# Fitting a Helical Minibinder to Ribosomal Protein uS11

A phenylalanine sat near the end of a helix, an aromatic ring with an arginine one turn behind it and a loop just ahead. It belonged to our target, small ribosomal subunit protein uS11.

The target's sequence was: MNQTIKVKKKKKTITLGVVHIRASFNNTIVTFTDIQGNTISSASAGGNGFKGARKATPYAAQVTIDKASEKAKECGLKTISIRIGGPGAQRESAMRALFGQNFVVTSILDVSSIAHNGVRPPKRRRV

The starting design, a helical minibinder of 63 residues, read: SRVRYMKRNLRIMEYWYRRTAAIAAGTDDPAEKEQVRKIKRNVRKHRRRLAKAIAEEEAEQNQ

The two are predicted to dock like this:
Amino acid sequence: MNQTIKVKKKKKTITLGVVHIRASFNNTIVTFTDIQGNTISSASAGGNGFKGARKATPYAAQVTIDKASEKAKECGLKTISIRIGGPGAQRESAMRALFGQNFVVTSILDVSSIAHNGVRPPKRRRV
Amino acid sequence: SRVRYMKRNLRIMEYWYRRTAAIAAGTDDPAEKEQVRKIKRNVRKHRRRLAKAIAEEEAEQNQ
Repeated sequence: MNQTIKVKKKKKTITLGVVHIRASFNNTIVTFTDIQGNTISSASAGGNGFKGARKATPYAAQVTIDKASEKAKECGLKTISIRIGGPGAQRESAMRALFGQNFVVTSILDVSSIAHNGVRPPKRRRV
Repeated sequence: SRVRYMKRNLRIMEYWYRRTAAIAAGTDDPAEKEQVRKIKRNVRKHRRRLAKAIAEEEAEQNQ
């Protein structure tokens, strides 16, 4: 039961955000952020007690999505853009679990592999 | 436009709904069937949002 006990701090409500899903061979990590990139909630299969290869199972992905989504909804999140990456087979289970949450989805982007290396290849050779 | 993006997103969600329904048809797992119901409910919500957005866009064009 949610009870508002006249706390002086006013909780900021964030209704629009981005969910980042990393489905590696070894783990499942789900992070909800605001549009600025600041983390709202995060969960991982390891953080939910899954170990070893079980961190990359369909069930672990579902639990991880459900846990992160619960926290994000407590912050008022309603509308999300989805960024999903990683080669793990559990990514399908993560997507299905996420679409089963009551979010409005505005975009879906597959960001396969981590593109965070700063070296930019300057070549523009045509084949 | 906003309506074009909503149509695209709905097509993607409908694709995932169909895949989930196909998986559930091949199993007696109640968790899979519940997943189908959850996605279907959200797809219906997005269909309603799209229909509302189309009506709003048409109303704006009338004046």

Every structure and outcome here came from a computer model's picture of the interface, and none from an experiment. Each mutant was made from, and compared with, the best design up to that point, which we will call the baseline.

## 1. His46Asn

We began in the binder's second helix with His46Asn, which scored below the baseline. Asparagine kept some of histidine's capacity for hydrogen bonding but gave up the ring and some reach. Neither design could be placed reliably on the target, so no particular contact explained the drop.

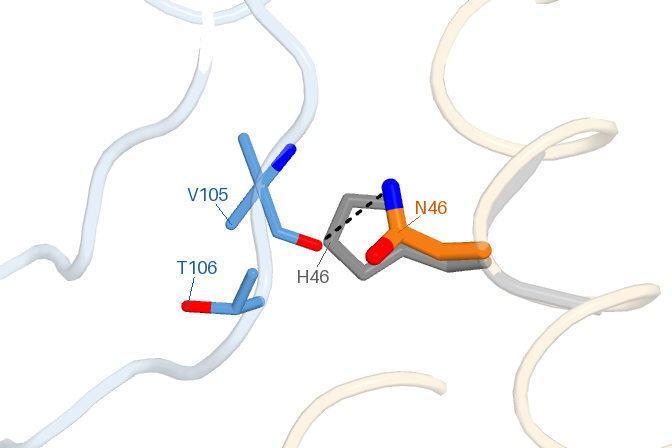
His46Asn near target Val105 and Thr106, with the old binder laid onto the new pose, the old side chain in gray, the new in orange and target residues in blue. In every panel, a dashed line is a polar contact in that particular model; some don't hold up in repeat predictions, and the text doesn't count them.

## 2. Lys45Ile

One position earlier, Lys45Ile was predicted to be harmless, about level with the baseline. A flexible, positively charged side chain became a branched hydrocarbon, yet the binder's position stayed uncertain. With nothing gained, the replacement was not carried forward.

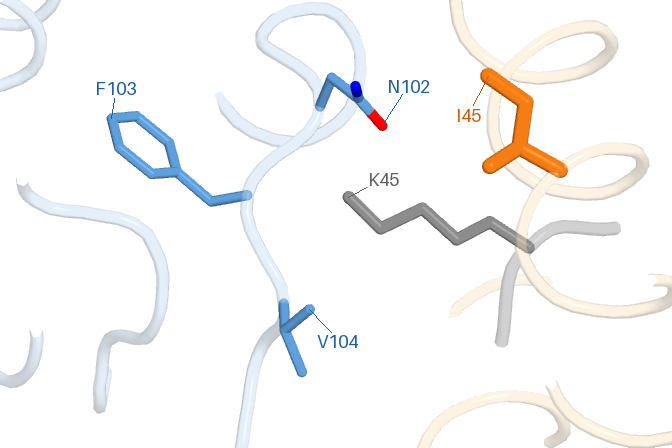
Lys45Ile beside target Asn102, Phe103 and Val104.

## 3. His46Gln

Back at binder position 46, His46Gln was inferior by the score. Glutamine offered asparagine's amide on a longer stem, so extra reach alone apparently could not stand in for histidine. There was no dependable pose against which to check that idea.

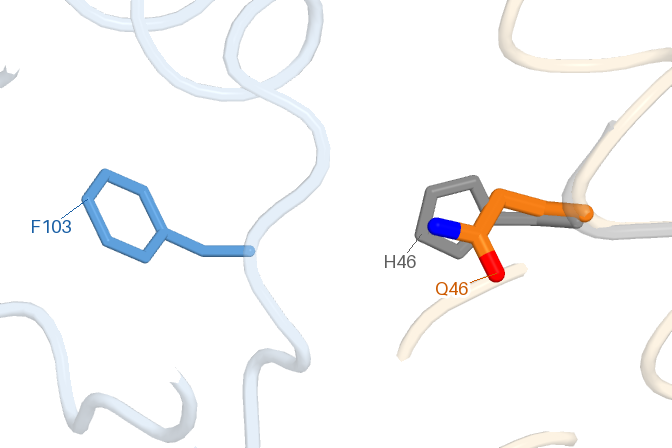
His46Gln and target Phe103, with the old binder superimposed on the new pose.

## 4. Arg8Ala

In the binder's first helix, Arg8Ala was predicted to be harmful. Alanine generally suits a helix, but here it removed a positive charge and a long hydrogen-bond donor. With both poses unresolved, we could not tell which loss mattered.

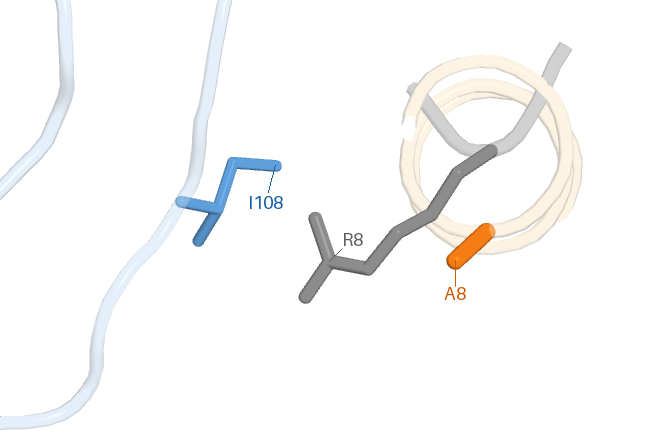
Arg8Ala next to target Ile108.

## 5. Asn42Trp

Asn42Trp, in the second helix, scored below the baseline. A small polar amide gave way to the largest aromatic side chain. Its bulk may have been hard to accommodate, though neither model was firm enough to show a clash.

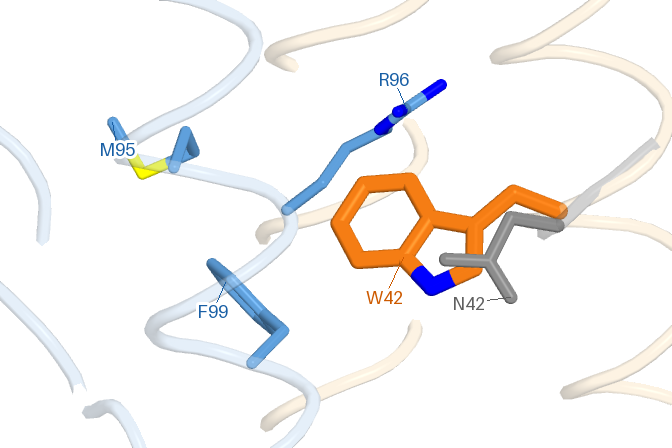
Asn42Trp with target Met95, Arg96 and Phe99, the old binder overlaid on the new pose.

## 6. His46Tyr

By the score, His46Tyr was inferior to the baseline. Tyrosine kept a ring at this binder position, but a larger one with different hydrogen-bonding geometry. Together with the two amides, it suggested a preference for histidine's own shape and polarity, although no trustworthy contacts backed that up.

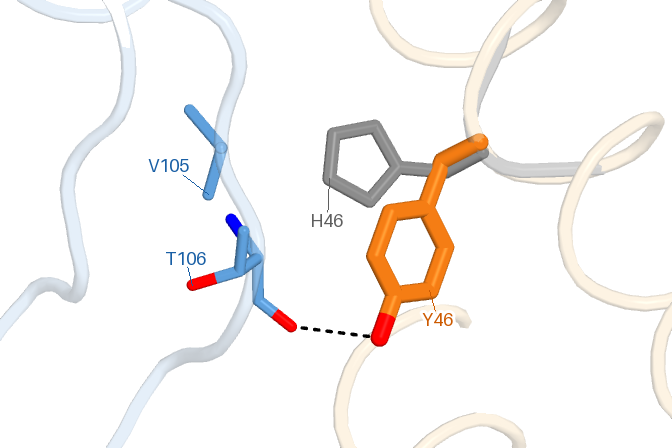
His46Tyr near target Val105 and Thr106, with the old binder aligned to the new pose.

## 7. Asn42His

The Asn42His mutant scored below the baseline. Histidine was much smaller and more polar than tryptophan, so perhaps even a modest ring was a poor substitute for the binder's compact amide. The docking remained too uncertain to say more.

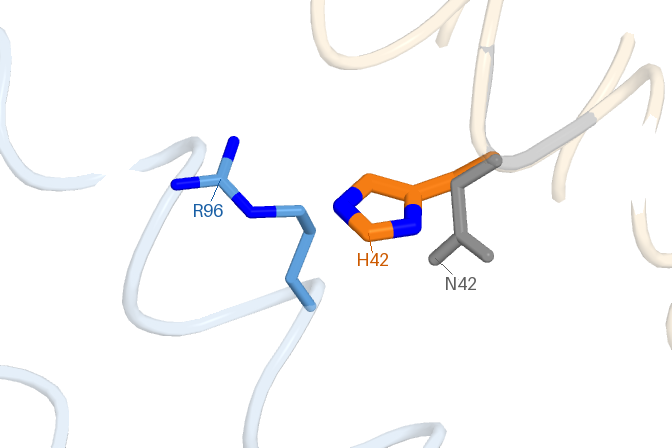
Asn42His and target Arg96, with the old binder laid onto the new pose.

## 8. Ile39Met

A turn earlier in the second helix, Ile39Met was predicted to be harmful. Both side chains were hydrophobic, but methionine was unbranched and more flexible. Shape may therefore have mattered, though neither version gave a credible view of the packing.

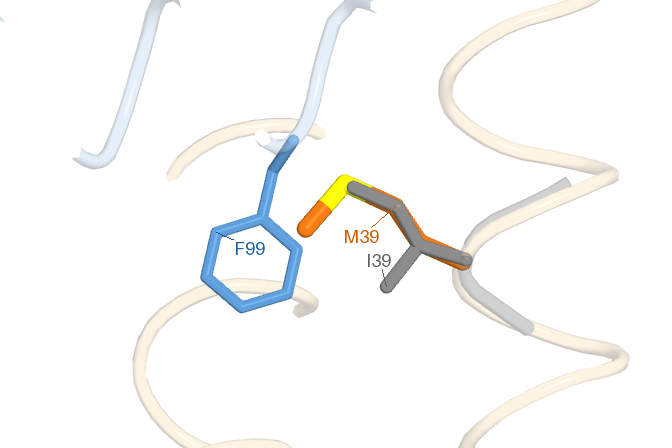
Ile39Met and target Phe99, with the old binder fitted onto the new pose.

## 9. Lys38His

Next door in the binder, Lys38His was inferior by the score. A long, charged side chain became a shorter, mostly neutral ring. The binder had no settled position before or after, leaving the cause open.

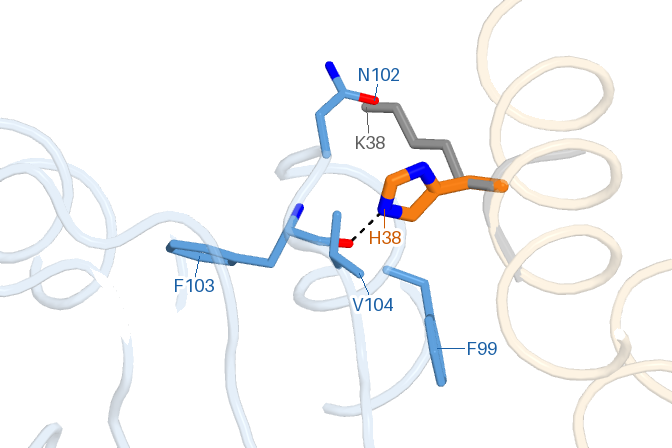
Lys38His with target Phe99, Asn102, Phe103 and Val104, the old binder superimposed on the new pose.

## 10. Glu32Ile

Near the beginning of the second helix, Glu32Ile scored below the baseline. It took a negative charge from a binder rich in arginine and lysine, facing a target also rich in them. Poorer charge balance was one possible reason, but there were no reliable contacts to consult.

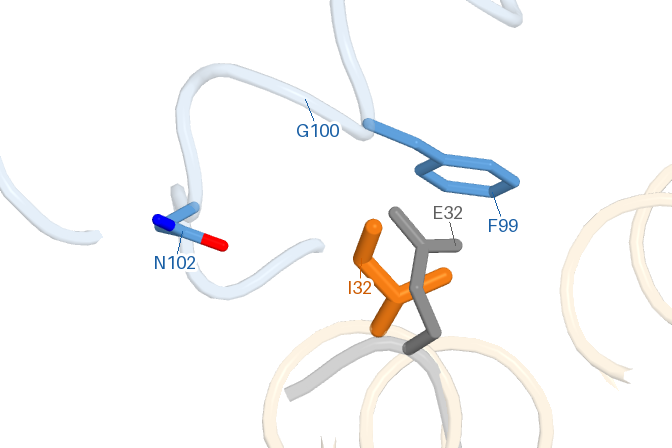
Glu32Ile with target Phe99, Gly100 and Asn102, the old binder overlaid on the new pose.

## 11. Met13Ile

Met13Ile, in the first helix, was predicted to be harmful. The position stayed hydrophobic, but isoleucine branched close to the backbone and had less freedom to adapt. Whether that cost any packing was unclear, since both placements were doubtful.

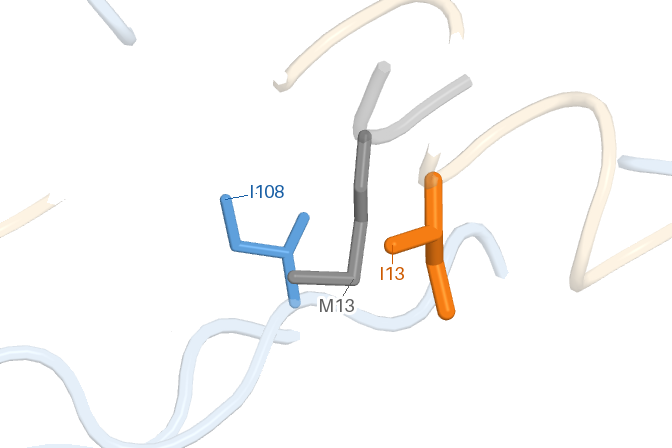
Met13Ile and target Ile108, with the old binder aligned to the new pose.

## 12. Glu32Trp

With Glu32Trp, the binder was inferior by the score. Two very differently shaped hydrophobic residues had now fallen short here, which pointed toward their shared loss of the carboxylate. That remained an inference, as this mutant also lacked a convincing pose.

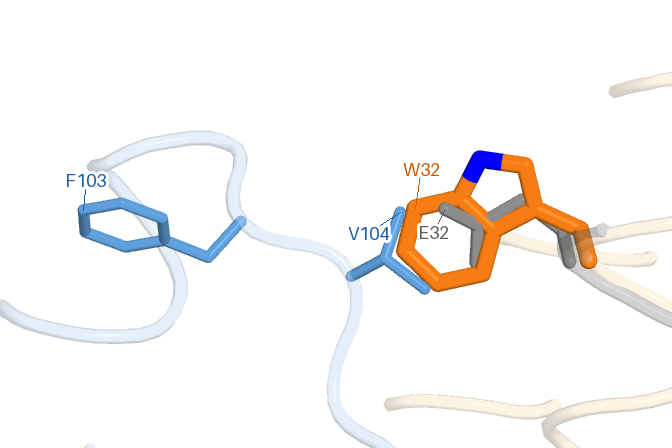
Glu32Trp with target Phe103 and Val104, the old binder laid onto the new pose.

## 13. Arg8Met

Arg8Met scored below the baseline, which was still the starting design. Unlike alanine, methionine preserved much of the length of the binder's arginine, hinting that the charged tip was the useful part. The models could not identify a partner for it with any assurance.

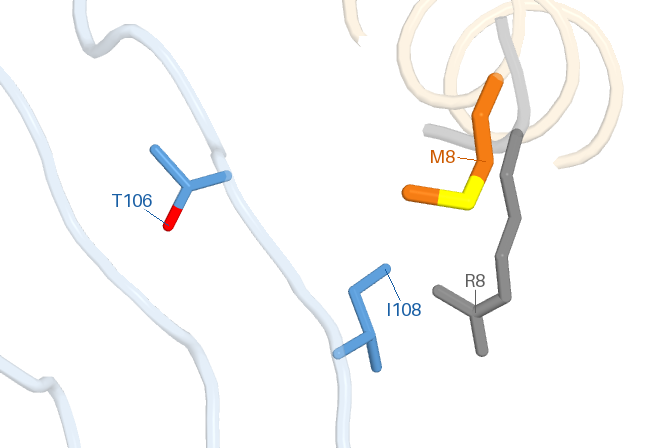
Arg8Met beside target Thr106 and Ile108.

## 14. Trp16Tyr

Trp16Tyr, in the first helix, scored far above the baseline and was carried forward. With tryptophan, the binder had no well-defined place on the target. With tyrosine it had one, and the new ring nestled against target Glu92, Met95, Arg96 and Phe99.

Those residues lay along one face of a target helix. Methionine and phenylalanine offered hydrophobic surface, while glutamate and arginine offered hydrocarbon stems with charged ends. A single ring tipped with a hydroxyl plausibly suited that mixed patch, where tryptophan's wider double ring may not have fitted.

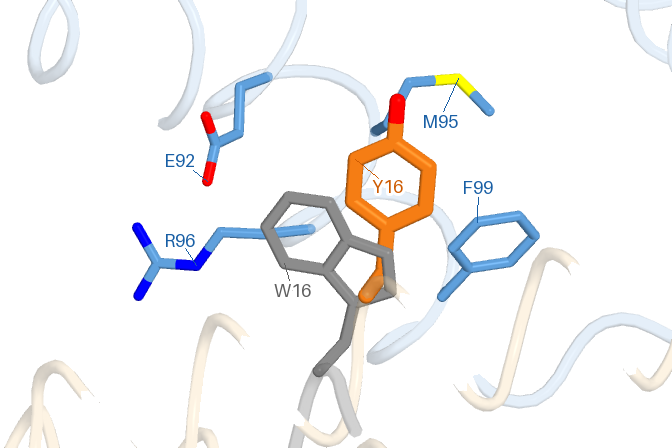
Trp16Tyr among target Glu92, Met95, Arg96 and Phe99.

## 15. Gln35Leu

In the second helix, Gln35Leu was predicted to be helpful, and it joined Tyr16 in the baseline. The binder's glutamine had made a hydrogen bond to the backbone of target Arg96. Leucine gave up that bond and rested against the same residue instead.

Why would a hydrocarbon suit an arginine? Much of arginine's length is nonpolar, and covering it may have been worth more than a hydrogen bond that water could also supply.

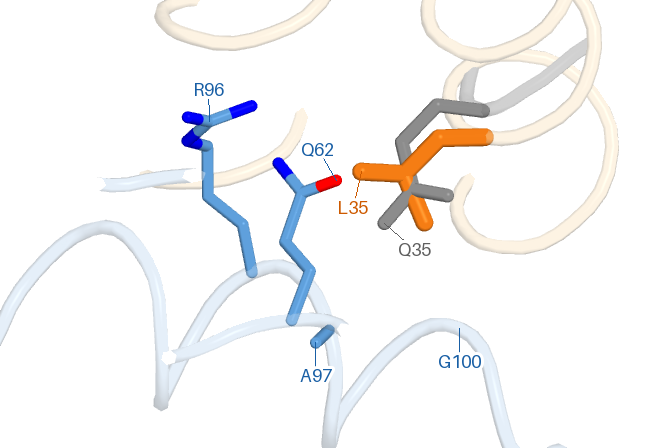
Gln35Leu with target Gln62, Arg96, Ala97 and Gly100.

## 16. Asn42Phe

Asn42Phe was far inferior by the score, and the baseline kept its asparagine. Binder Asn42 had formed hydrogen bonds to the backbone of target Phe99 and Phe103 while lying against Asn102, just where the target helix gave way to a loop. With phenylalanine, the model could no longer place the binder with confidence.

A phenyl ring could not make those bonds, and it needed more room. Tryptophan and histidine had also lost ground here in the starting design, so all three results fitted a need for a small, precisely placed polar group.

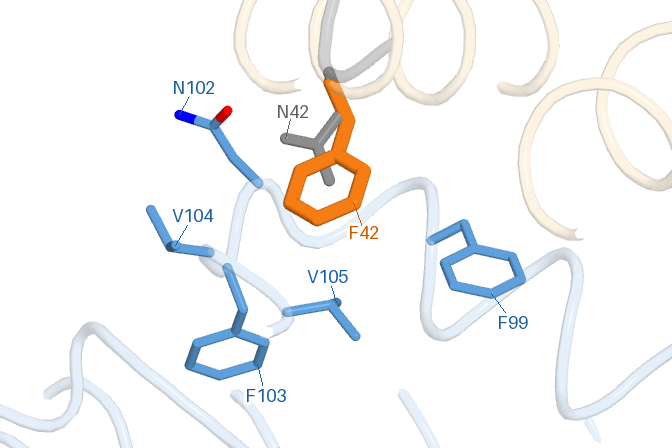
Asn42Phe with target Phe99, Asn102, Phe103, Val104 and Val105, the mutant laid onto the earlier design's pose.

## 17. Asn9Leu

Asn9Leu, in the first helix, was predicted to be harmless but no improvement, and the baseline stood. Binder Asn9 had hydrogen-bonded to the backbone of target Thr106 and touched Ile108. Leucine lost that bond but lay along target Val105, Thr106, Ser107 and Ile108.

Elsewhere, binder Tyr5 gained a hydrogen bond to the backbone of target Ile108, while binder Ile12 lost contact with target Phe99. The gains and losses seemed to cancel.

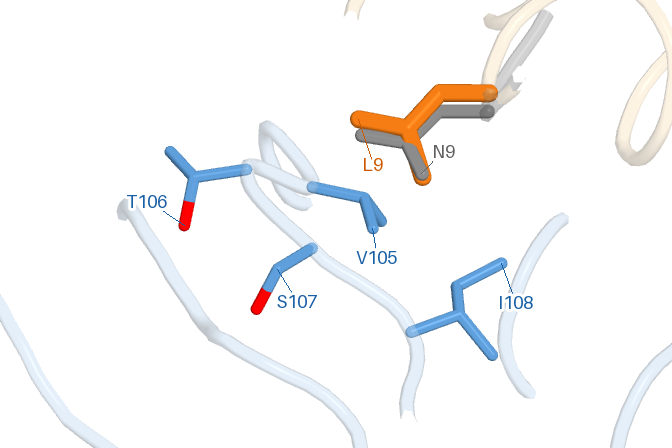
Asn9Leu alongside target Val105, Thr106, Ser107 and Ile108.

## The best design and what the target favored

The best design in the series carried Trp16Tyr and Gln35Leu. It scored far above the start, and its interface was predicted with confidence.

Its sequence was: SRVRYMKRNLRIMEYYYRRTAAIAAGTDDPAEKELVRKIKRNVRKHRRRLAKAIAEEEAEQNQ

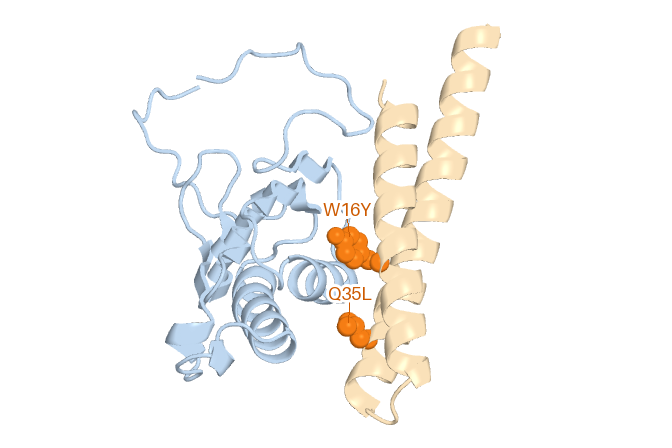
The whole final complex, with the target in pale blue, the binder in pale orange and the side chains changed by Trp16Tyr and Gln35Leu as orange spheres.

So what did this target want? At the center, the predictions favored close packing around target Phe99 and Arg96. Binder Ile12 and Met13 met the phenylalanine, Thr20 and Leu35 met the arginine, and Tyr16 and Ile39 touched both. The clearest preferences there were tyrosine over tryptophan at position 16 and leucine over glutamine at 35.

Complementary charges bordered that core. Binder Arg19 formed a salt bridge with target Glu92, and binder Glu32 formed one with target Arg96 while hydrogen-bonding to Gln62.

Along the target's loop and strand, the model relied on hydrogen bonds to the backbone, with the strongest evidence for the binder's small amide, Asn42. Binder Arg8, Asn9, Lys45 and His46 bonded to the backbone of target Ile108, Thr106, Asn102 and Val105, respectively, while His46 and Arg49 leaned on target Val104. Positions 9 and 45 each accepted a hydrophobic replacement without benefit, though 45 was tested only before a clear pose emerged.

The replacements at binder positions 8, 13, 32, 38, 39 and 46 shared that limitation, but they argued for keeping Arg8, Met13, Glu32, Ile39, His46 and Lys38, which lay against target Gly100. Above all, the predictions favored avoiding tryptophan at position 16 and any of the tested rings at 42, leaving a tyrosine against the target's helix and an asparagine to meet the backbone at its end.